# Minibinder variants against a DUF1330 domain-containing protein

The target is a DUF1330 domain-containing protein from Pseudomonadota.

Target sequence: MKGYWIVRCHVYDHEEFLKYVEISQSIVEKFGGSFLIRGGKQLEKETTGYERTVVVEFPDFITAKECYESNEYQKALSHINKSANRTVAIVEGLT

Starting binder: SMKELYRQLIVIRAEFLRNGSLSDASYDKFIELYAQARKLAEKNGTETPEYQQFKKVAVDLFADLQ

This is the structural model for those sequences.
């Protein structure tokens, strides 16, 4: 069963957020994650204000959890705290 | 050099302006260029006109990709 990050973002400081993007992209790839959605076109139907959606697929749920909880990723979150409001869920897929 | 990184950034910006989007490869290259420019600025100083020019274009491009 695959593991997923389901992320919705409102970015209010693009310079600071870009620092997070560059750091987190390599961390995600190191854990075998693949970006399936990365700020693509979207239509918000309910609970709006989160203009950027990111979906990352990992080999399994445990790997998705370990990537998020890693020291490297947790340090990268300092840039999020200065730049964005997010909802983040780690979920198991059907396959 | 910062000038070479800027030249490559402008090529990526031209792709965005033409297509309204970037390919995955160009997006990854953009993120790599930004990382390289930040490292070079850590070494040579962040207040140079060359880095400030690079940073403004990169941040504006990233904002437009959202």
């Amino acid at each position: 069963m695959k593991g997923y990050w389901i992320v919705r973002c409102h970015v209010y400081d693009h310079e600071e957020f870009l620092k997070y993007v560059e750091i987190s992209q390599s961390i995600v790839e190191k854990f075998g994650g693949s970006f399936l959605i990365r700020g693509g076109k979207q239509l918000e139907k309910e609970t709006t204000g989160y203009e950027r959606t990111v979906v990352v697929e990992f080999p399994d749920f445990i790997t998705a959890k370990e990537c998020y909880e890693s020291n490297e990723y947790q340090k990268a979150l300092s840039h999020i705290n200065k730049s964005a409001n997010r909802t983040v869920a780690i979920v198991e897929g059907l396959t | 050099s910062m000038k070479e990184l800027y030249r490559q950034l402008i090529v990526i910006r031209a792709e965005f302006l033409r297509n309204g989007s970037l390919s995955d490869a160009s997006y990854d290259k953009f993120i790599e260029l930004y990382a390289q420019a930040r490292k070079l600025a850590e070494k040579n100083g962040t207040e140079t006109p060359e880095y400030q020019q690079f940073k403004k274009v990169a941040v504006d491009l990233f904002a437009d990709l959202q």

Every structure and binding outcome here is a computed prediction, and nothing has been measured.

## Positions across the binder's helices

With A35G applied, predicted binding to the target is enhanced. Ala35, on the binder's second helix, rests against target Glu22, whereas glycine only grazes it. Losing the methyl group may give the glutamate more room. This variant becomes the parent, the design on which further replacements are made.

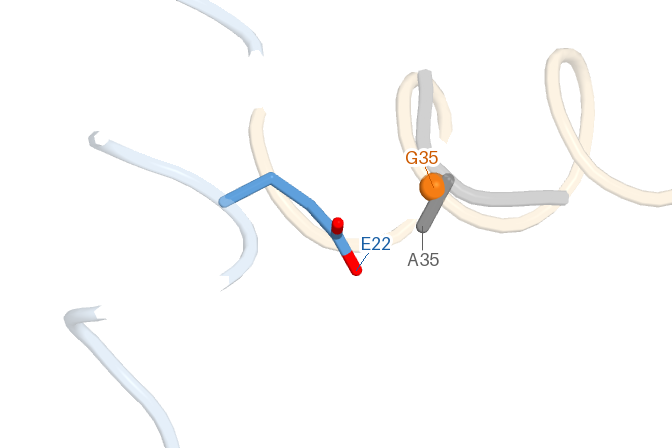
A35G beside target Glu22, with the old side chain in gray, the new one in orange and target residues in blue. In every panel, a dashed line is a polar contact in that particular model; the discussion ignores those that don't recur across predictions.

The model says A58L weakens the interface. In the binder's third helix, leucine skims target Leu18 just as alanine does. Binder Tyr27 gains a hydrogen bond to target Arg52, but binder Phe30 leaves target Leu18 and binder Arg38 leaves target Lys19. The extra bulk seems to disturb its neighbors, so Ala58 stays.

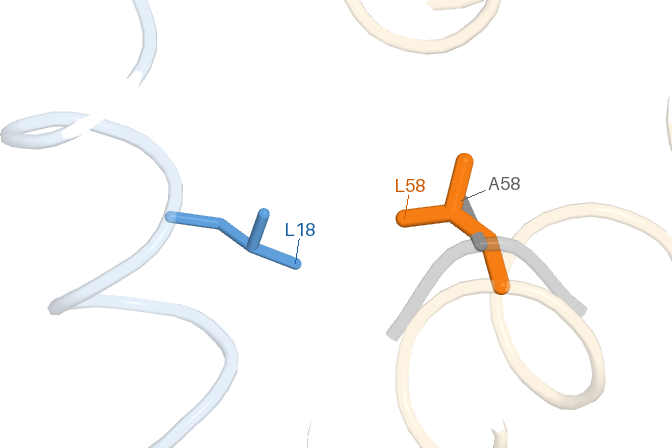
A58L near target Leu18.

The predicted affinity with E4D about equals the parent's. Neither acid at this first-helix position keeps any contact with the target, which probably explains the indifference. Glu4 is retained.

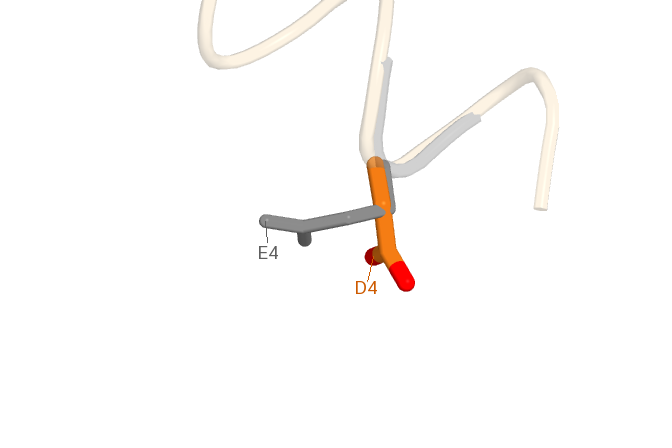
E4D, with no target residue close enough to draw.

If I31L were made, binding would probably improve. Both side chains lie against Val21, Glu22 and Gln25 on the target helix, so the contacts alone do not explain the gain. Leucine may fit better or stabilize the binder's second helix, as it lacks isoleucine's branch next to the backbone. The parent now carries A35G and I31L.

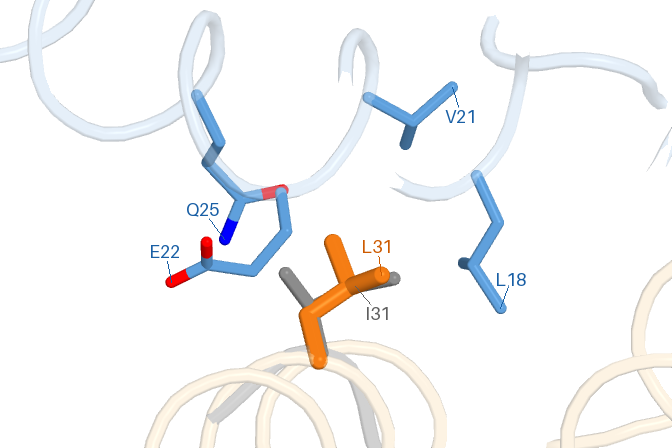
I31L among target Leu18, Val21, Glu22 and Gln25.

## The surface around target Glu15 and Leu18

Owing to K55I, the modelled complex weakens sharply, and the binder can no longer be placed reliably. Lys55, on the third helix, lies along target Glu15 and forms a salt bridge with it. Isoleucine offers no charge, suggesting that this ion pair helps anchor the binder. Lys55 stays.

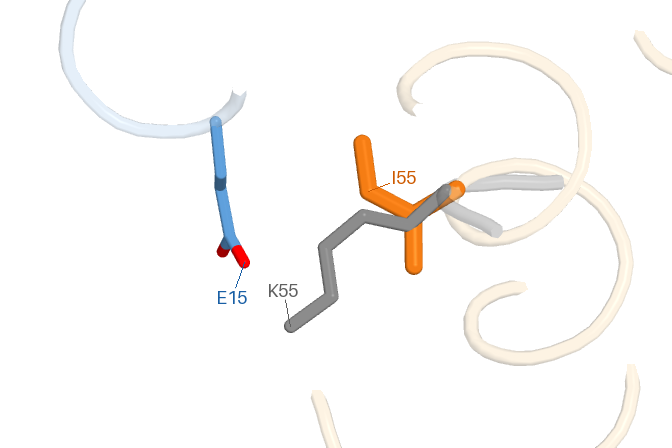
K55I overlaid on the parent's pose, beside target Glu15.

The variant carrying Y34H underperforms the parent in predicted binding. Tyr34, on the second helix, covers target Leu18, Lys19 and Glu22. Histidine keeps the first two but meets Glu22 through a hydrogen bond, while binder Asp28 comes close to the like-charged target Glu29. The new bond apparently cannot make up for a smaller, more polar ring, and Tyr34 remains.

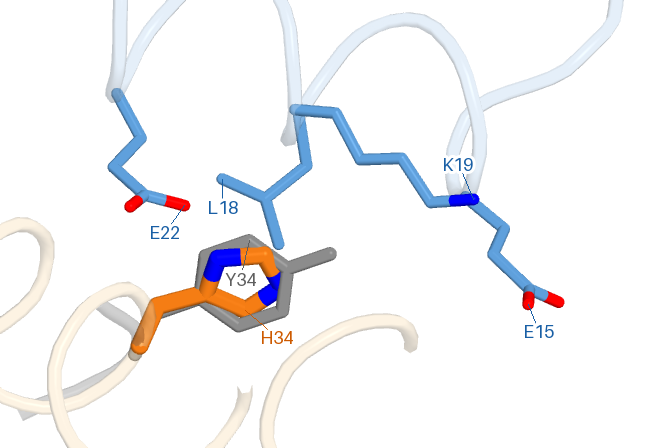
Y34H facing target Glu15, Leu18, Lys19 and Glu22.

With F62D applied, binding is presumably much reduced. Phe62, on the third helix, fills a largely nonpolar patch formed by target His14, Phe17, Leu18 and Val21. Aspartate hydrogen-bonds to His14 and touches Leu18 but abandons the rest. Binder Tyr34 gains a hydrogen bond to the backbone of target Glu15, and binder Gln66 reaches target His14, yet binder Leu31 and Tyr34 both lose target Glu22, and Leu31 also loses Gln25. The ring seems to seat both helices, and it is kept.

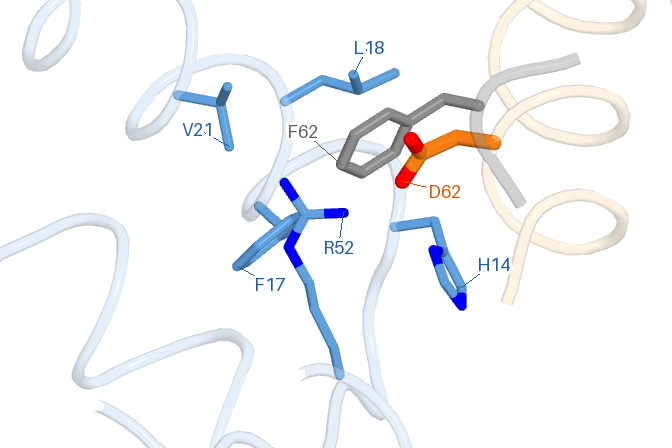
F62D among target His14, Phe17, Leu18, Val21 and Arg52.

## Along the binder's second helix

The model says D24L with A63Q leaves the interface about as strong as before. Asp24 only brushes target Arg38, and leucine makes no lasting contact. Gln63, on the third helix, meets target His14 as alanine does. Binder Asp28 loses its salt bridge to target Arg38, which may therefore be dispensable, unless the effects cancel. The parent is unchanged.

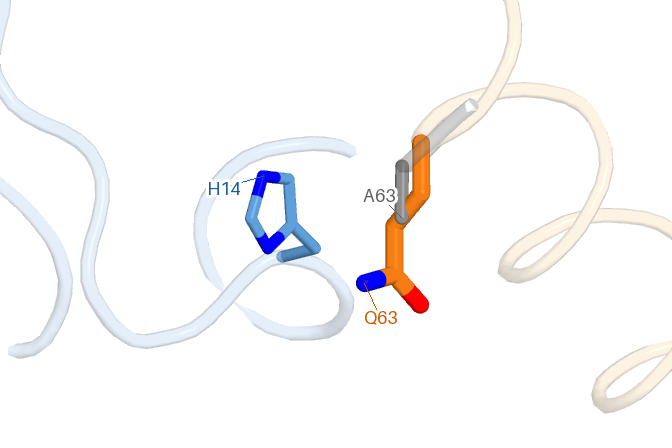
A63Q beside target His14.

The computed affinity conferred by A25K with L31V trails the parent's. Binder position 25 stays clear of the target either way, and Val31 reaches the same residues as leucine. Binder Phe62 gains target Arg52, but binder Asp28 loses its hydrogen bond to target Gln25, and binder Tyr34 slips off target Glu22. The shorter valine may fit less snugly, though its effect cannot be separated from the lysine's. Neither is kept.

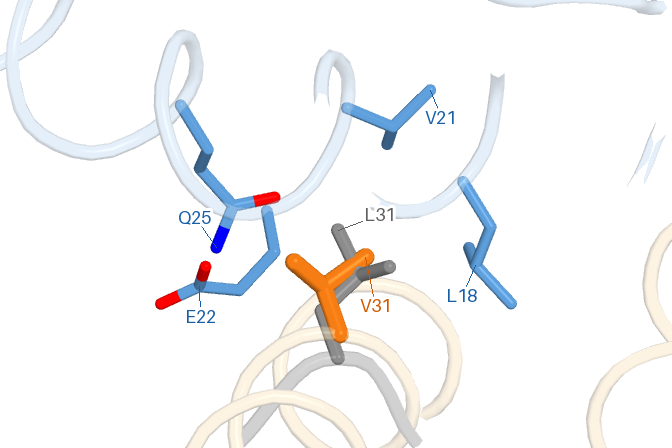
L31V among target Leu18, Val21, Glu22 and Gln25.

If Y27E and Y34D were made together, binding would probably be severely compromised, and no dependable pose emerges. In the parent, Tyr27 leans on target Arg38 and Tyr34 spans target Leu18, Lys19 and Glu22. The pair trades both rings for acids, one beside Glu22, so lost packing and repulsion may both contribute. Both tyrosines stay.

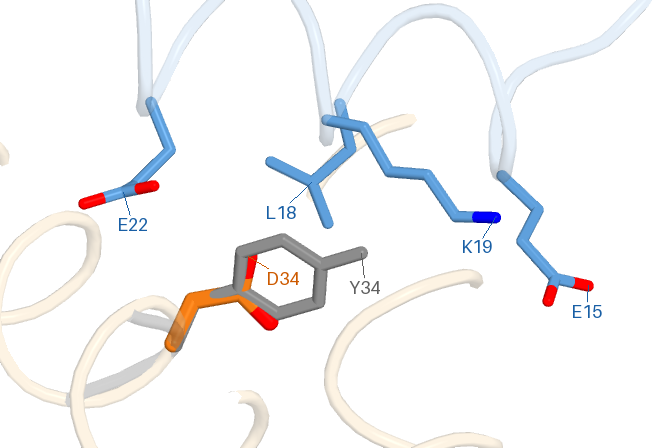
Y34D overlaid on the parent's pose, facing target Glu15, Leu18, Lys19 and Glu22.

Owing to F30H, the predicted complex weakens greatly. Phe30 presses against target Leu18, which histidine hardly reaches, and a new contact between binder Phe62 and target Arg52 does not compensate. A polar ring probably suits neither this leucine nor the packing between the binder's own helices. Phe30 is retained.

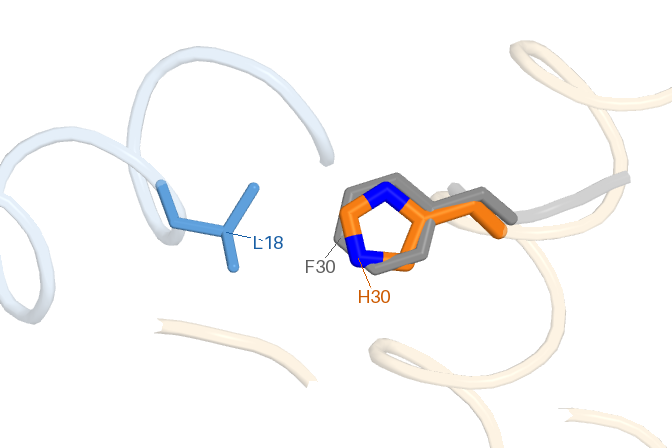
F30H beside target Leu18.

The variant carrying Y34P falls far below the parent in predicted binding and has no well-defined position on the target. Proline removes the ring covering target Leu18, Lys19 and Glu22. Lacking a backbone NH, it probably also distorts the second helix, so it is discarded.

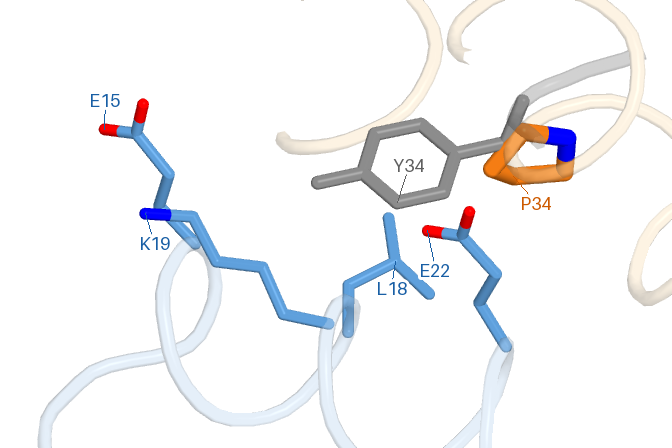
Y34P overlaid on the parent's pose, near target Glu15, Leu18, Lys19 and Glu22.

## The interface rim and central patch

With L65W applied, binding is presumably reduced. Leu65, at the end of the third helix, grazes Gly39 in a target loop, while tryptophan lies against both Gly39 and target Arg38. Binder Asp24 gains a salt bridge and a backbone hydrogen bond with that arginine, and binder Phe62 reaches target Arg52. These gains do not explain the decline, although the large ring may crowd the rim. The parent stands.

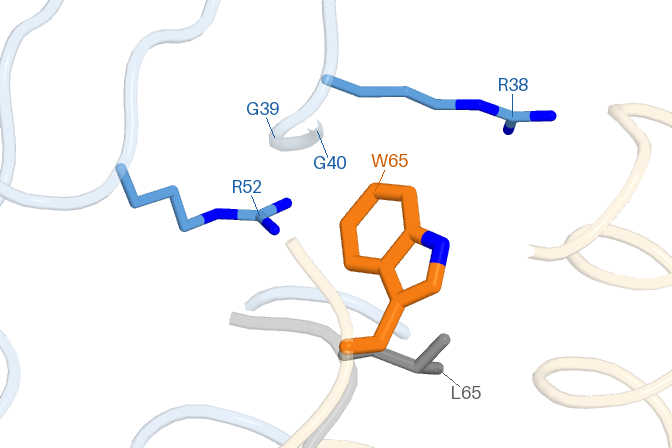
L65W near target Arg38, Gly39, Gly40 and Arg52.

The model says Y34F with G35S weakens the interface. Phenylalanine keeps tyrosine's partners, and Ser35 touches and hydrogen-bonds to target Glu22, but binder Leu31 loses its contact with that glutamate. Crowding at position 35 would agree with glycine's advantage over alanine, though the missing tyrosine hydroxyl could also matter. Neither replacement is adopted.

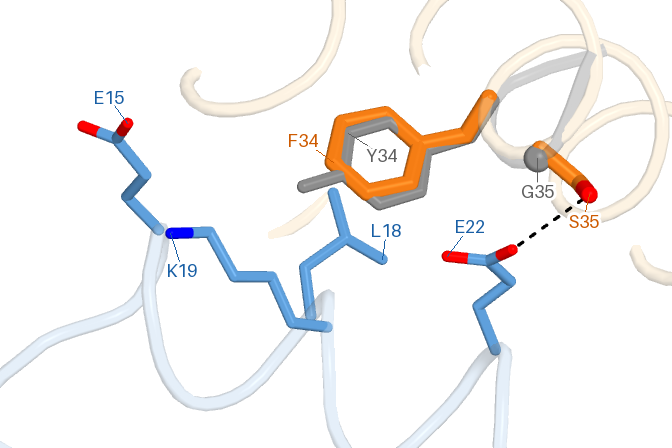
Y34F and G35S facing target Glu15, Leu18, Lys19 and Glu22.

The predicted affinity with L31E and K55M trails the parent's by a wide margin, and the docking becomes uncertain. Glutamate puts a charge where leucine meets target Val21, Glu22 and Gln25, while methionine cannot form the salt bridge to target Glu15. Either could be responsible, and both are dropped.

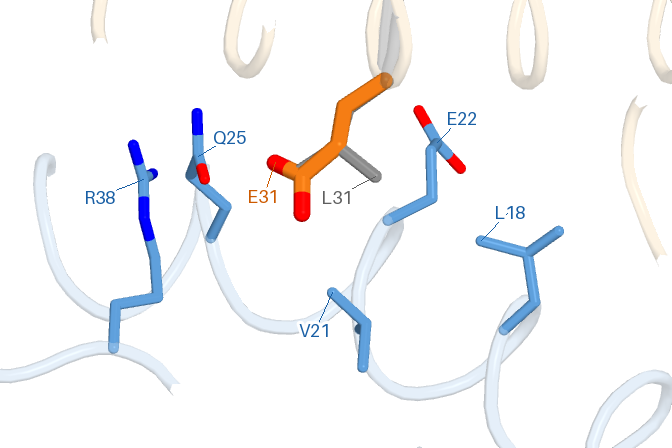
L31E overlaid on the parent's pose, near target Leu18, Val21, Glu22, Gln25 and Arg38.

If D28E and F62D were made, binding would probably suffer badly, with no trustworthy pose remaining. In the parent, Asp28 bonds to target Gln25 and Arg38, and Phe62 occupies the nonpolar patch. F62D alone is already very costly in the model, so this variant says little about Glu28. It is set aside.

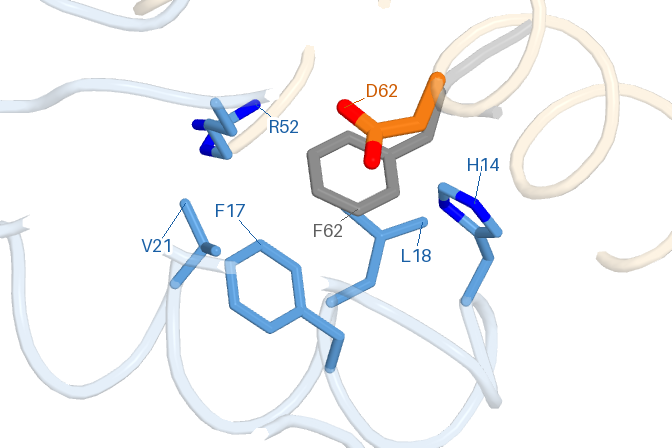
F62D among target His14, Phe17, Leu18, Val21 and Arg52.

Owing to A63R with L65A, the modelled complex strengthens. Arg63 sits against target His14, as alanine does, and Ala65 gives up leucine's faint contact with target Gly39. No new partner explains the gain. Arginine may cover the histidine better, or less bulk at position 65 may help, consistent with the tryptophan result. Neither is tested alone, and both enter the parent.

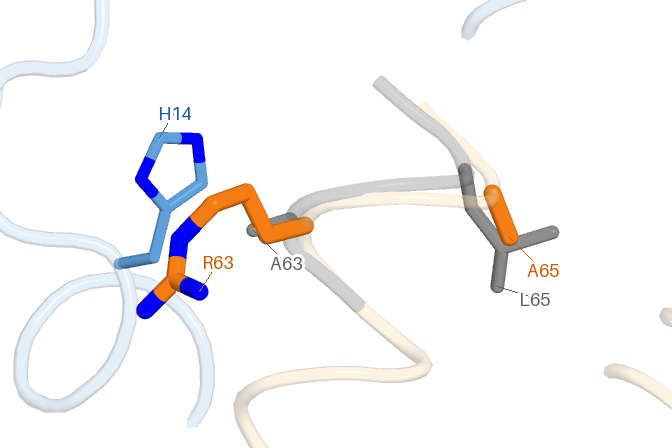
A63R and L65A, with target His14.

The variant carrying Y34D greatly underperforms this parent in predicted binding and cannot be docked convincingly. Aspartate takes away the ring over target Leu18, Lys19 and Glu22 and brings a negative charge near that glutamate. It is thus damaging even without Y27E, and Tyr34 stays.

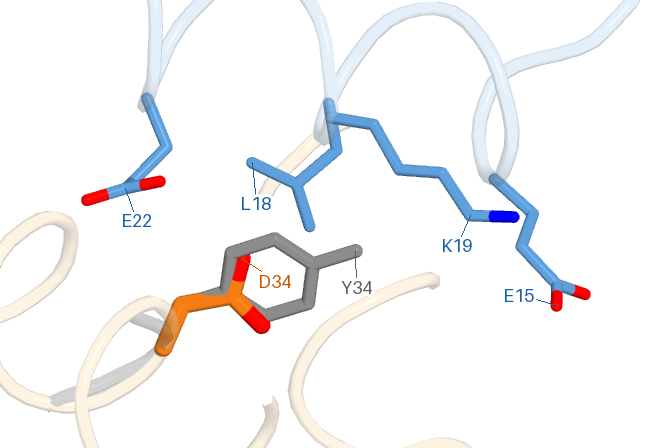
Y34D overlaid on the parent's pose, facing target Glu15, Leu18, Lys19 and Glu22.

## The whole interface

The best design carries I31L, A35G, A63R and L65A. It is predicted to bind far better than the starting binder, with a confidently modelled interface.

Final binder: SMKELYRQLIVIRAEFLRNGSLSDASYDKFLELYGQARKLAEKNGTETPEYQQFKKVAVDLFRDAQ

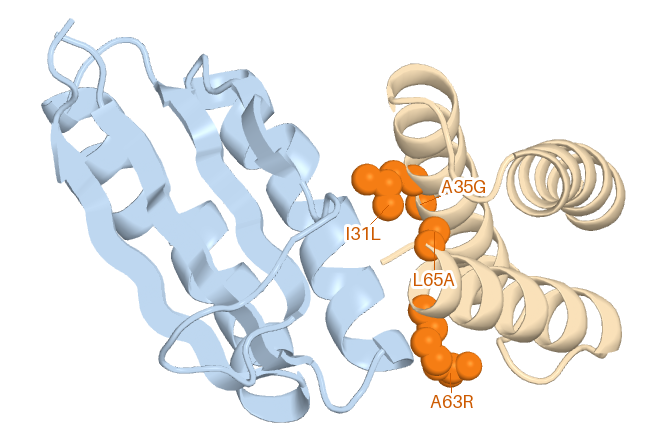
The final complex, with the target in pale blue, the binder in pale orange and side chains that differ from the start as orange spheres.

The predictions favor nonpolar coverage of the target helix from His14 to Gln25. Binder Phe30, Tyr34 and Phe62 all meet target Leu18 and do best as large aromatic rings, with Phe62 also covering target His14, Phe17 and Val21. Leucine is preferred at binder position 31 and glycine at 35, both beside target Glu22. Binder Lys55 supplies the positive charge for target Glu15.

At the rim, binder Tyr27 and Asp28 meet target Arg38, and binder Gln66 hydrogen-bonds to target Arg52, though none is tested alone. Binder Arg63 and Ala65 are favored as a pair.

The predictions argue against histidine at binder position 30 or 34, acids at 34 or 62, proline at 34, a neutral residue at 55, and added bulk at 58 or 65. On this target they reward keeping the central packing intact over adding hydrogen bonds around it.